# Designing a minibinder against a Planctomycetota nucleotidyltransferase

Target, a nucleotidyltransferase from Planctomycetota, or possibly one domain of it: MNDGTDLIAALAPVAAVLNQLGVRFYVGGSVASSFHGAARSTMDVDLVCELVAEHVPAFVSAFGDDFYVSELAVRTAIQRHSCFSLIHLSTSFKVDVFISCGRLFDTSSMDRATLETLGGEPPLKVRIATAEDSIISKLEWYRKTNETSERQWDDVTRLIRLLGSQADLARLTDMARSVGVDDLLHRLLNENSDCRGASC

Starting binder: MNIERKLELIAHFIMMELEIVEEMGISEDLKKKLVKRVKRQLKNFSKEFIKMIKEVLKEELDDELLEILEEII

Modelled complex:
């Protein structure tokens, strides 16, 4: 099974429904990292969206028999500012949907996500998290998962190295502080200071 | 394999929904809505696949939640 084709087949209907409802969203997680050059194979796609309770009946009904989706899970995620999933049944590709919380970082990352083209037939245009905002999201996730995963730390290391001297350190610092991961950002930057093109 | 992944994902989501329903306090209205929706979303699956979902979930669910599962499947 072609992962790029399965990704588009799963993501495109969800993106279409969110656009139809006027709900802002962007692609994050491993797909965003891969777009920015930190390649990693995935069977999941992560979205961040501004879905609210009033959207739920239309959202859930839009997927028919093509997806497994739970209205109860969607409502719970909205209430708790957490996440829910859809399964694209023909590909088994999972779409994870995170509900935007309205924190400074959440609003800023939503505003900053850029419209990009993901390959496929046809090509899909979706908004994708910036590399800097992907770093902040991954640091927050690293903390939530006990700060022990070498894989997760390696992912953020790849992103900061890819940014190099182009990294917006002021934004990274401000946003890391706003979500409580500035200590992790300092560690990341210290471990990679020679790779960013800065004078050593 | 897509079949094994699909089984794991769907079984997991059904279990999560049942746990949410239990946490909220099971009502007949909530139970009826859940059963109807899951039946609709699984209607095109083979009998063998549905049997595999049931077998996975039987080992994970208590009797109350198993009654709901039996109405679905």

Every structure and outcome described here is a model's prediction, and none was measured in an experiment.

## Around the target's V69, L72 and L89

The first candidate changed R to K at position 37, in binder helix 2. R37 hydrogen-bonded to the backbone of target V69 and rested against S70. In this binder, the edit reduced predicted binding, and the complex could not be modelled reliably. Lysine kept the charge, so hydrogen-bond geometry probably mattered more than charge alone.

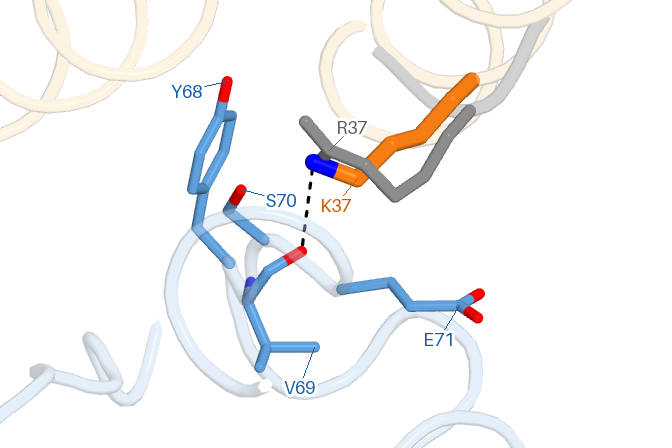
R to K at position 37 near target V69 and S70, with the old side chain gray, the new one orange and target residues blue. Each close-up shows one of several predicted models, with close polar atoms joined by dashes; a bond that most other predictions lack is treated as absent in the text.

The next edit was M to Q at position 24, in helix 1, where methionine lay against target L72. This binder was expected to bind about as avidly as the working design, still the starting sequence, and was not kept. Q24 only grazed target L72 and T76, suggesting that the methionine's contact was dispensable.

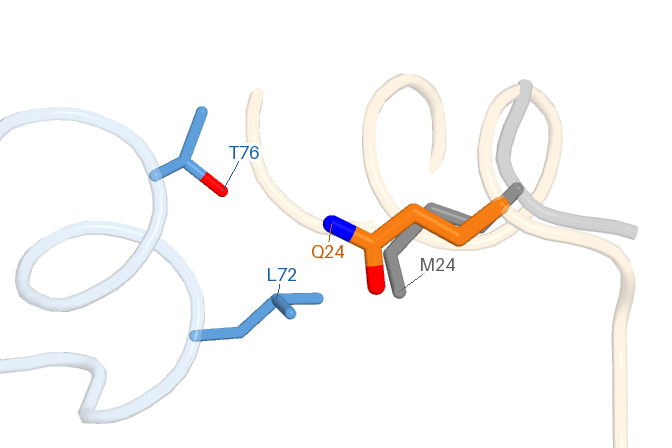
M to Q at position 24, beside target L72 and T76.

Also in helix 1, a candidate changed I to K at position 10, which packed against target L89. It came out behind the working design in the prediction, with no dependable placement on the target. Putting a charge against a hydrophobic neighbor probably cost both packing and hydration.

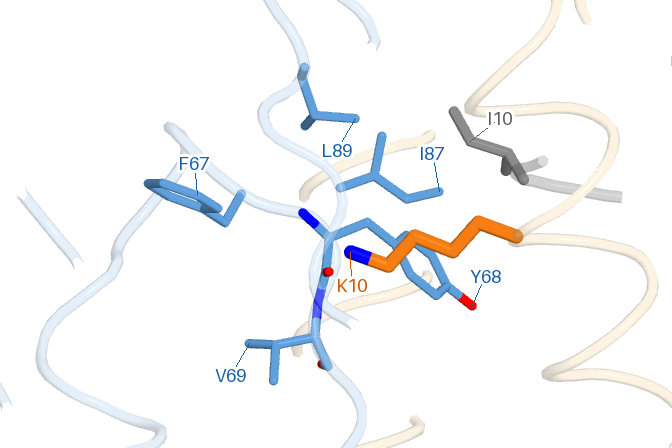
I to K at position 10, overlaid on the earlier pose near target I87 and L89.

Three edits came together: I to L at position 20, M to Q at position 24 and G to A at position 25. I20 touched target L72 and A73, M24 touched L72, and the loop residue G25 had no lasting contact. The modelled hold became much tighter, and this became the working design, with all three edits carried forward.

L20 reached target T76 as well as L72 and A73, and Q24 hydrogen-bonded to T76. A25 made no steady contact, while binder R40 gained a hydrogen bond to the target's G64 backbone. Leucine's different branching may have suited this helical surface and helped seat the glutamine, which had been neutral alone. Still, no single edit could be credited.

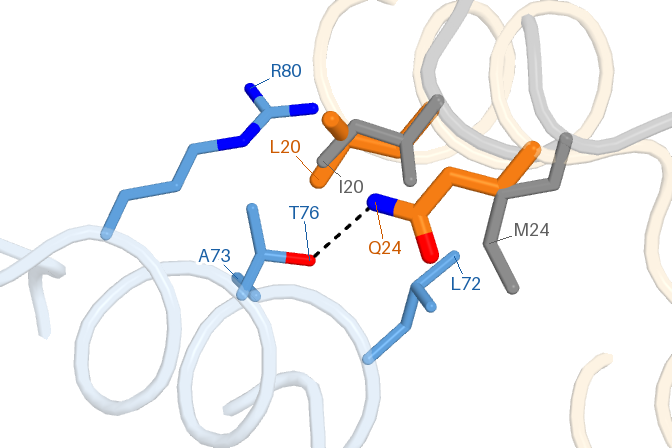
I to L at position 20 and M to Q at position 24, with target L72, A73 and T76.

## Helix 2 and the target's G64 to V69 loop

One candidate combined R to G at position 40, Q to N at position 41 and K to A at position 43. Binder R40 and K43 formed salt bridges with target D65, and R40 also bonded to the G64 backbone. Q41 hydrogen-bonded to the backbone of target F67 and V69 and leaned on Y68. Together, the edits sharply reduced predicted binding and left the docking uncertain. Removing the positive charges facing D65 was a plausible cause, although glycine could also have weakened the helix.

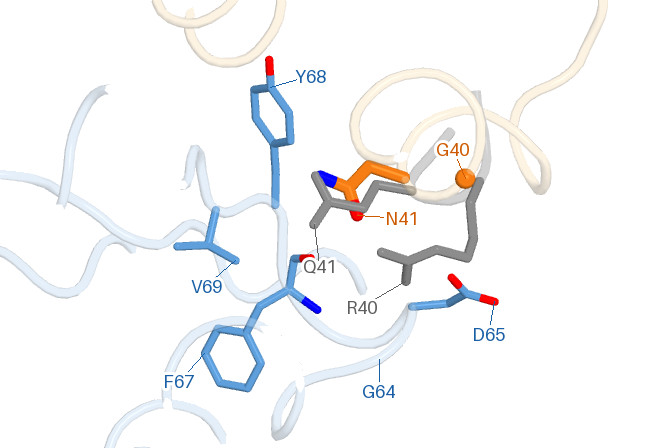
R to G at position 40 and Q to N at position 41, near target G64, D65 and Y68.

Another changed R to Y at position 40, Q to N at position 41 and F to Y at position 45. Besides the R40 and Q41 contacts, this involved a binder loop phenylalanine resting on target L89. The binder was expected to bind far less avidly than the working design, and no trustworthy complex emerged. Tyrosine could not replace arginine's salt bridge, but the other edits may have contributed.

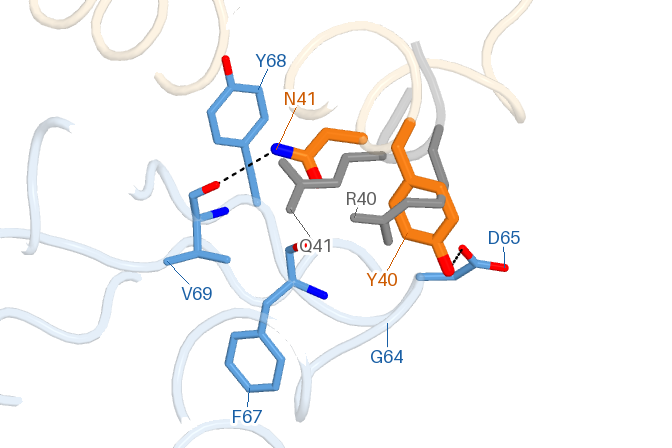
R to Y at position 40 and Q to N at position 41, near target D65, F67 and Y68.

## Along the target's S70 to R80 stretch

In the loop after helix 1, a candidate changed I to E at position 26, which packed against target L72. The prediction put it far behind the working design, without a settled binding mode. A carboxylate was probably a poor cover for that leucine.

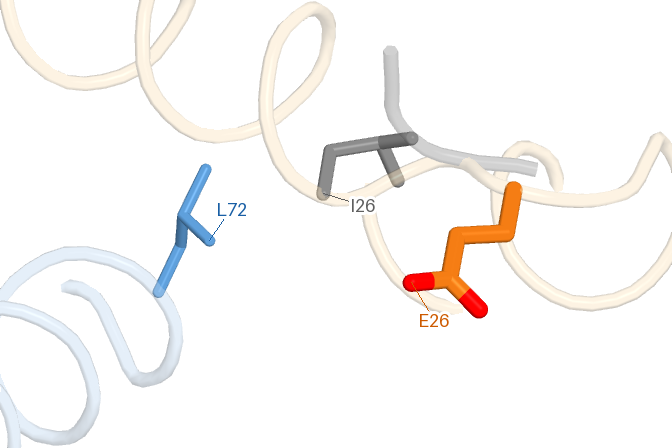
I to E at position 26, overlaid on the earlier pose beside target L72.

Next came M to N at position 1, E to M at position 17 and R to F at position 37. M1 touched target S92, E17 hydrogen-bonded to Y68 and S70, and R37 bonded to the V69 backbone. The computed hold was much looser, and the binder's position was unresolved. Neither methionine nor phenylalanine could reproduce those hydrogen bonds, a likely but unisolated cause.

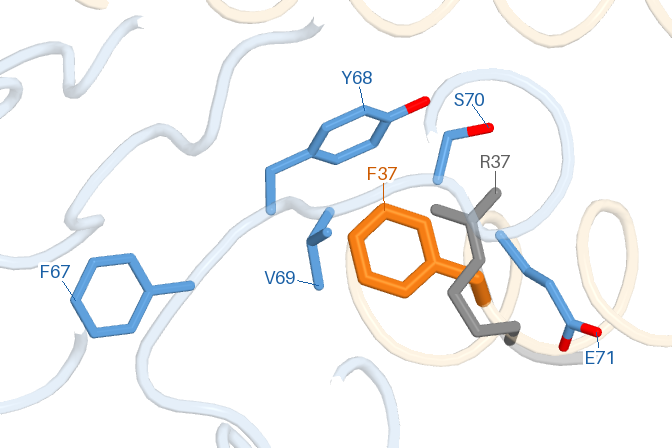
R to F at position 37, overlaid on the earlier pose near target V69 and S70.

A single edit changed E to D at position 23, the helix 1 residue that formed a salt bridge with target R80. It greatly reduced predicted binding, leaving no credible arrangement of the pair. Aspartate kept the charge but was one carbon shorter, so reach may have mattered, as may its weaker preference for helices.

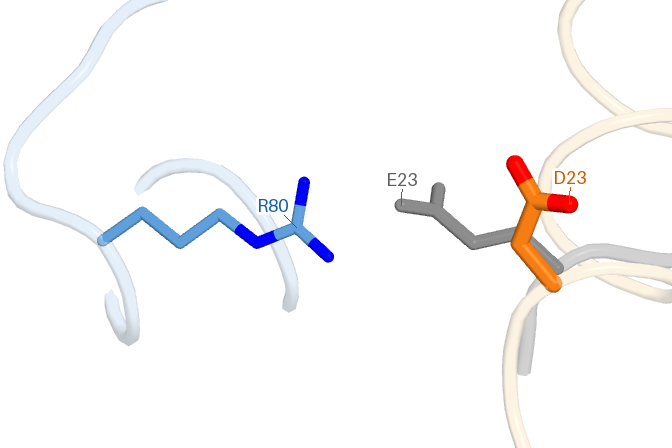
E to D at position 23, opposite target R80.

## Around the target's Y68 and neighboring strands

The following candidate changed F to A at position 13, in helix 1, where the ring touched target Y68, S85, I87 and K94. This binder was predicted to bind far more avidly and became the working design, carrying A13 forward.

A13 touched only target Y68. However, binder L9 now packed against target K94, I10 against I87 and R40 against D65, while the backbone hydrogen bonds made by binder K6 and R40 disappeared. The bulky ring had perhaps prevented its neighbors from settling onto the target.

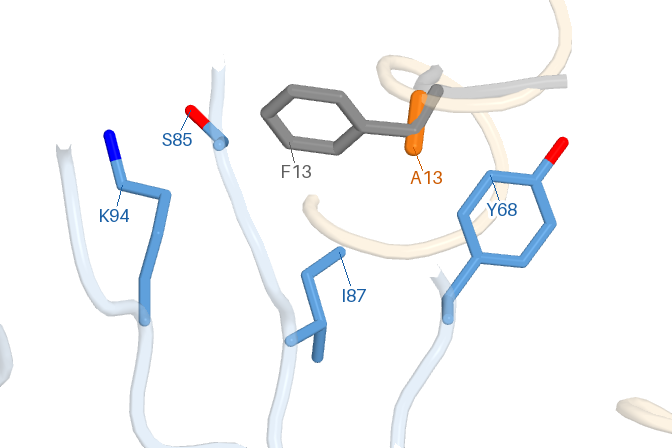
F to A at position 13, with target Y68, S85, I87 and K94.

Then came N to R at position 2, E to D at position 28 and Q to R at position 41. Of these, only Q41 had steady contacts, with target F67, Y68 and V69. The candidate was computed to fall far behind the working design. R2 brushed target S92, and D28 had no steady partner. R41 still touched Y68 but lost the backbone hydrogen bonds, and binder R37 lost its contacts too. Arginine may have been too long for position 41.

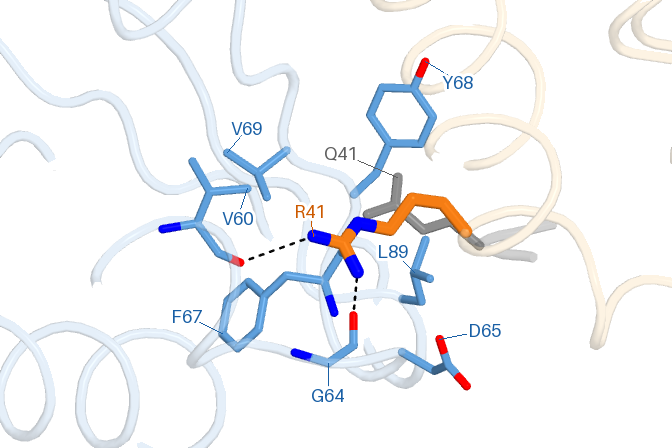
Q to R at position 41, with target F67, Y68 and V69.

Another set was R to Q at position 37, Q to N at position 41 and K to E at position 58. R37 and Q41 both bonded to the target's V69 backbone, while K58, in helix 3, had no regular contact. The predicted hold was neither tighter nor looser, so the working design stayed. Q37 touched target S70 and bonded to the E71 backbone, and N41 retained Y68 and V69. Amides apparently could serve at both positions, which cast more suspicion on the edits that had accompanied N41 earlier.

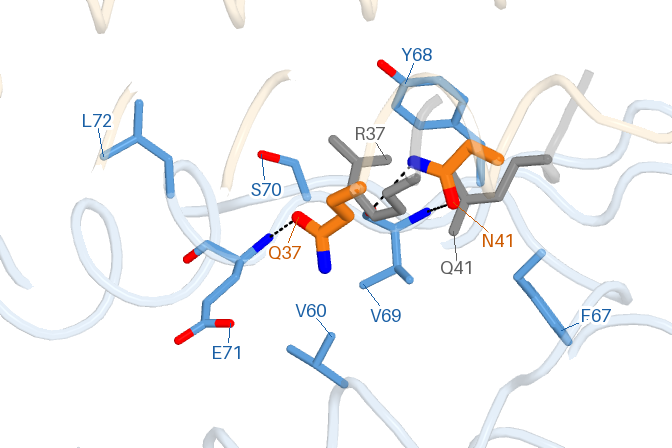
R to Q at position 37 and Q to N at position 41, with target Y68, V69, S70 and E71.

A further candidate changed L to Q at position 9, A to G at position 13 and Q to E at position 41. L9 lay against target S92 and K94, A13 against Y68, and Q41 bonded to the loop backbone. These edits cut predicted binding severely, and the modelled complex was unreliable. Glutamate could not donate hydrogen bonds, glycine may have loosened helix 1, and glutamine offered less hydrophobic surface. Their effects could not be separated.

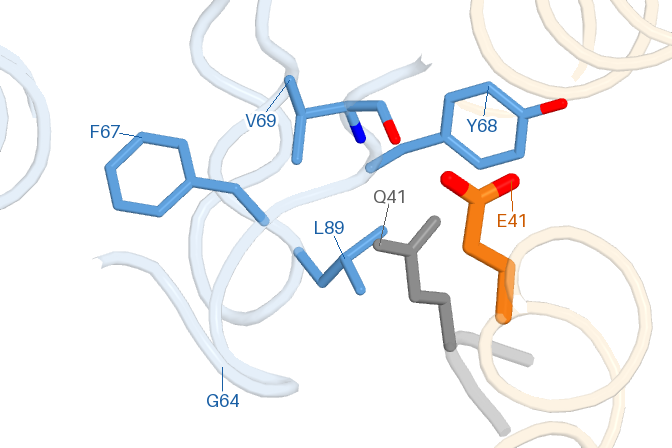
Q to E at position 41, overlaid on the earlier pose near target F67, Y68 and V69.

The edits L to F at position 9, E to N at position 23 and R to Y at position 40 followed. L9 touched target S92 and K94, while E23 paired with target R80 and R40 with D65. This binder was expected to bind much less avidly than the working design, with no convincing docking. Neither replacement at 23 or 40 could form a salt bridge, and the ring at 9 may have caused crowding.

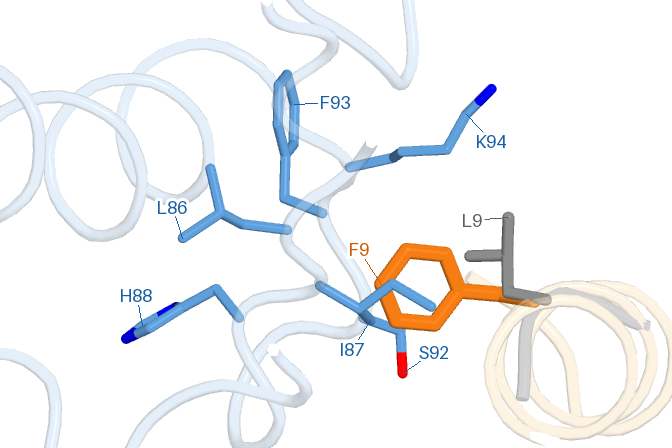
L to F at position 9, overlaid on the earlier pose near target I87, S92 and K94.

## Helix 1 and the binder's N-terminus

One candidate changed V to I at position 21, a helix 1 residue that only skimmed target L72. It ended far behind the working design in the prediction. I21 still just grazed L72, so the local contact did not explain the drop. Binder R37 lost target V69 and S70, hinting that the extra bulk had shifted the helices.

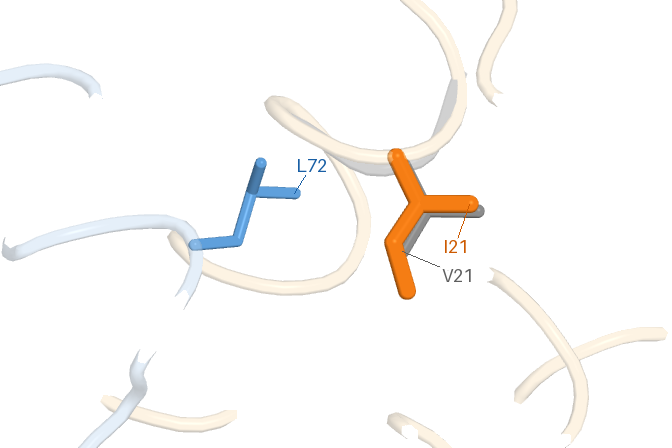
V to I at position 21, near target L72.

Nearby came I to V at position 14, which packed against target Y68. The modelled hold became looser. V14 still touched Y68, but binder Q41 lost its bond to the target's F67 backbone. The smaller side chain may have supported this region less well.

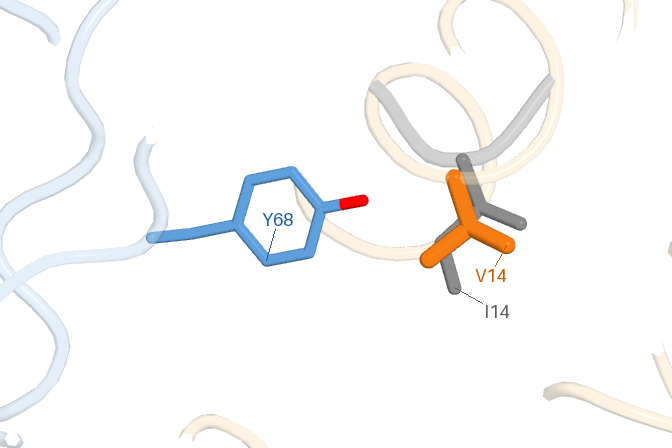
I to V at position 14, beside target Y68.

The edit N to R at position 2 was then tried alone, at a site without steady target contact. It left predicted binding essentially unchanged and was not kept. R2 found no stable partner either, which pointed to the edits at 28 or 41 in the earlier combination.

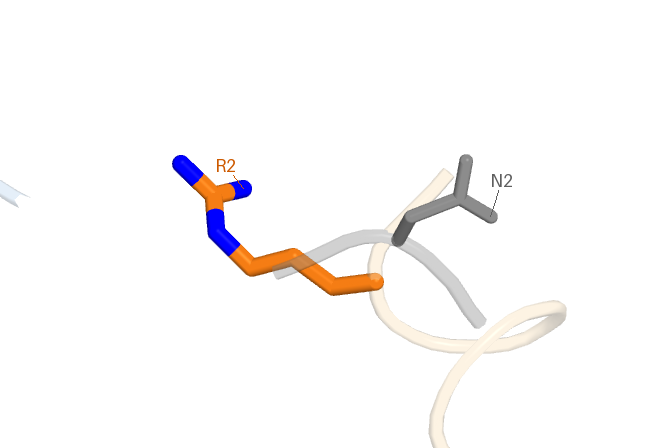
N to R at position 2, with no target residue close enough to draw.

Another candidate changed R to D at position 5, R to A at position 37 and Q to R at position 41. R5 bonded to the target's M43 backbone, R37 to that of V69, and Q41 to those of F67 and V69. The binder was expected to bind far less avidly than the working design. D5 and A37 made no lasting contacts, while R41 touched target Y68 and bonded to G64 instead. That new bond probably could not offset the lost ones.

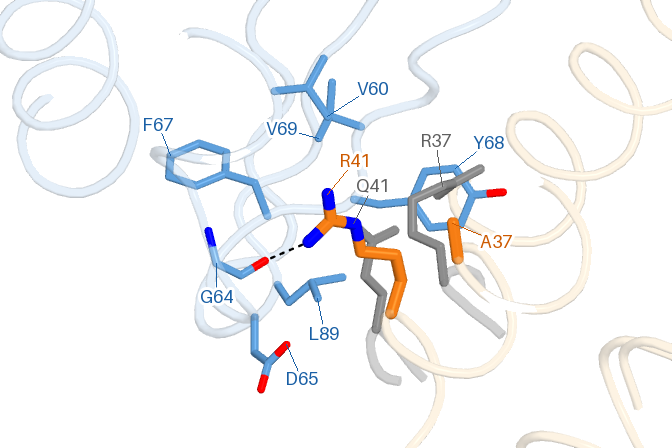
R to A at position 37 and Q to R at position 41, with target G64, Y68 and V69.

## What this target wants

The best design carried A13, L20, Q24 and A25. It was predicted to bind far better than the start, with a confidently modelled interface.

Final binder: MNIERKLELIAHAIMMELELVEEQAISEDLKKKLVKRVKRQLKNFSKEFIKMIKEVLKEELDDELLEILEEII

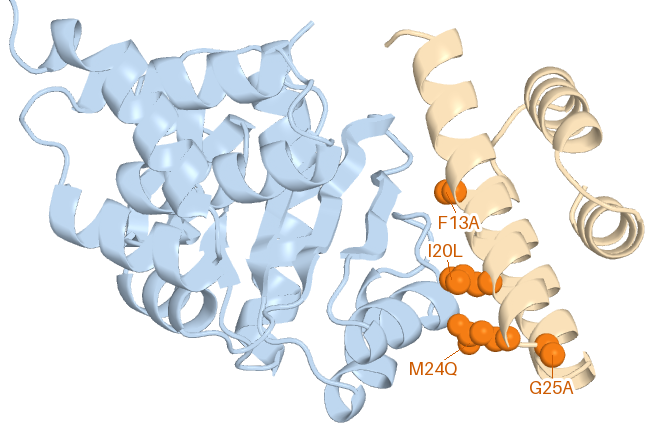
The final complex, with the target pale blue, the binder pale orange and side chains that differ from the start as orange spheres.

The predictions favored closely fitted hydrophobic side chains along binder helix 1. Around target Y68, this meant alanine at 13 and isoleucine at 14, with L9 and I10 covering the neighboring strands. Around target L72, it meant L20 and I26, with Q24 bonding to target T76.

They also favored well-placed polar groups: glutamate at binder position 23 for target R80, and hydrogen-bond donors at 37 and 41 for the target's backbone. Arginine and glutamine served there, as did glutamine and asparagine together. Binder R5, E17, R40 and K43 looked worth preserving, although they were only changed in combinations.

The predictions argued against charges at binder positions 10 and 26, extra bulk at 13 and 21, shorter side chains at 14 and 23, lysine at 37 and probably arginine at 41.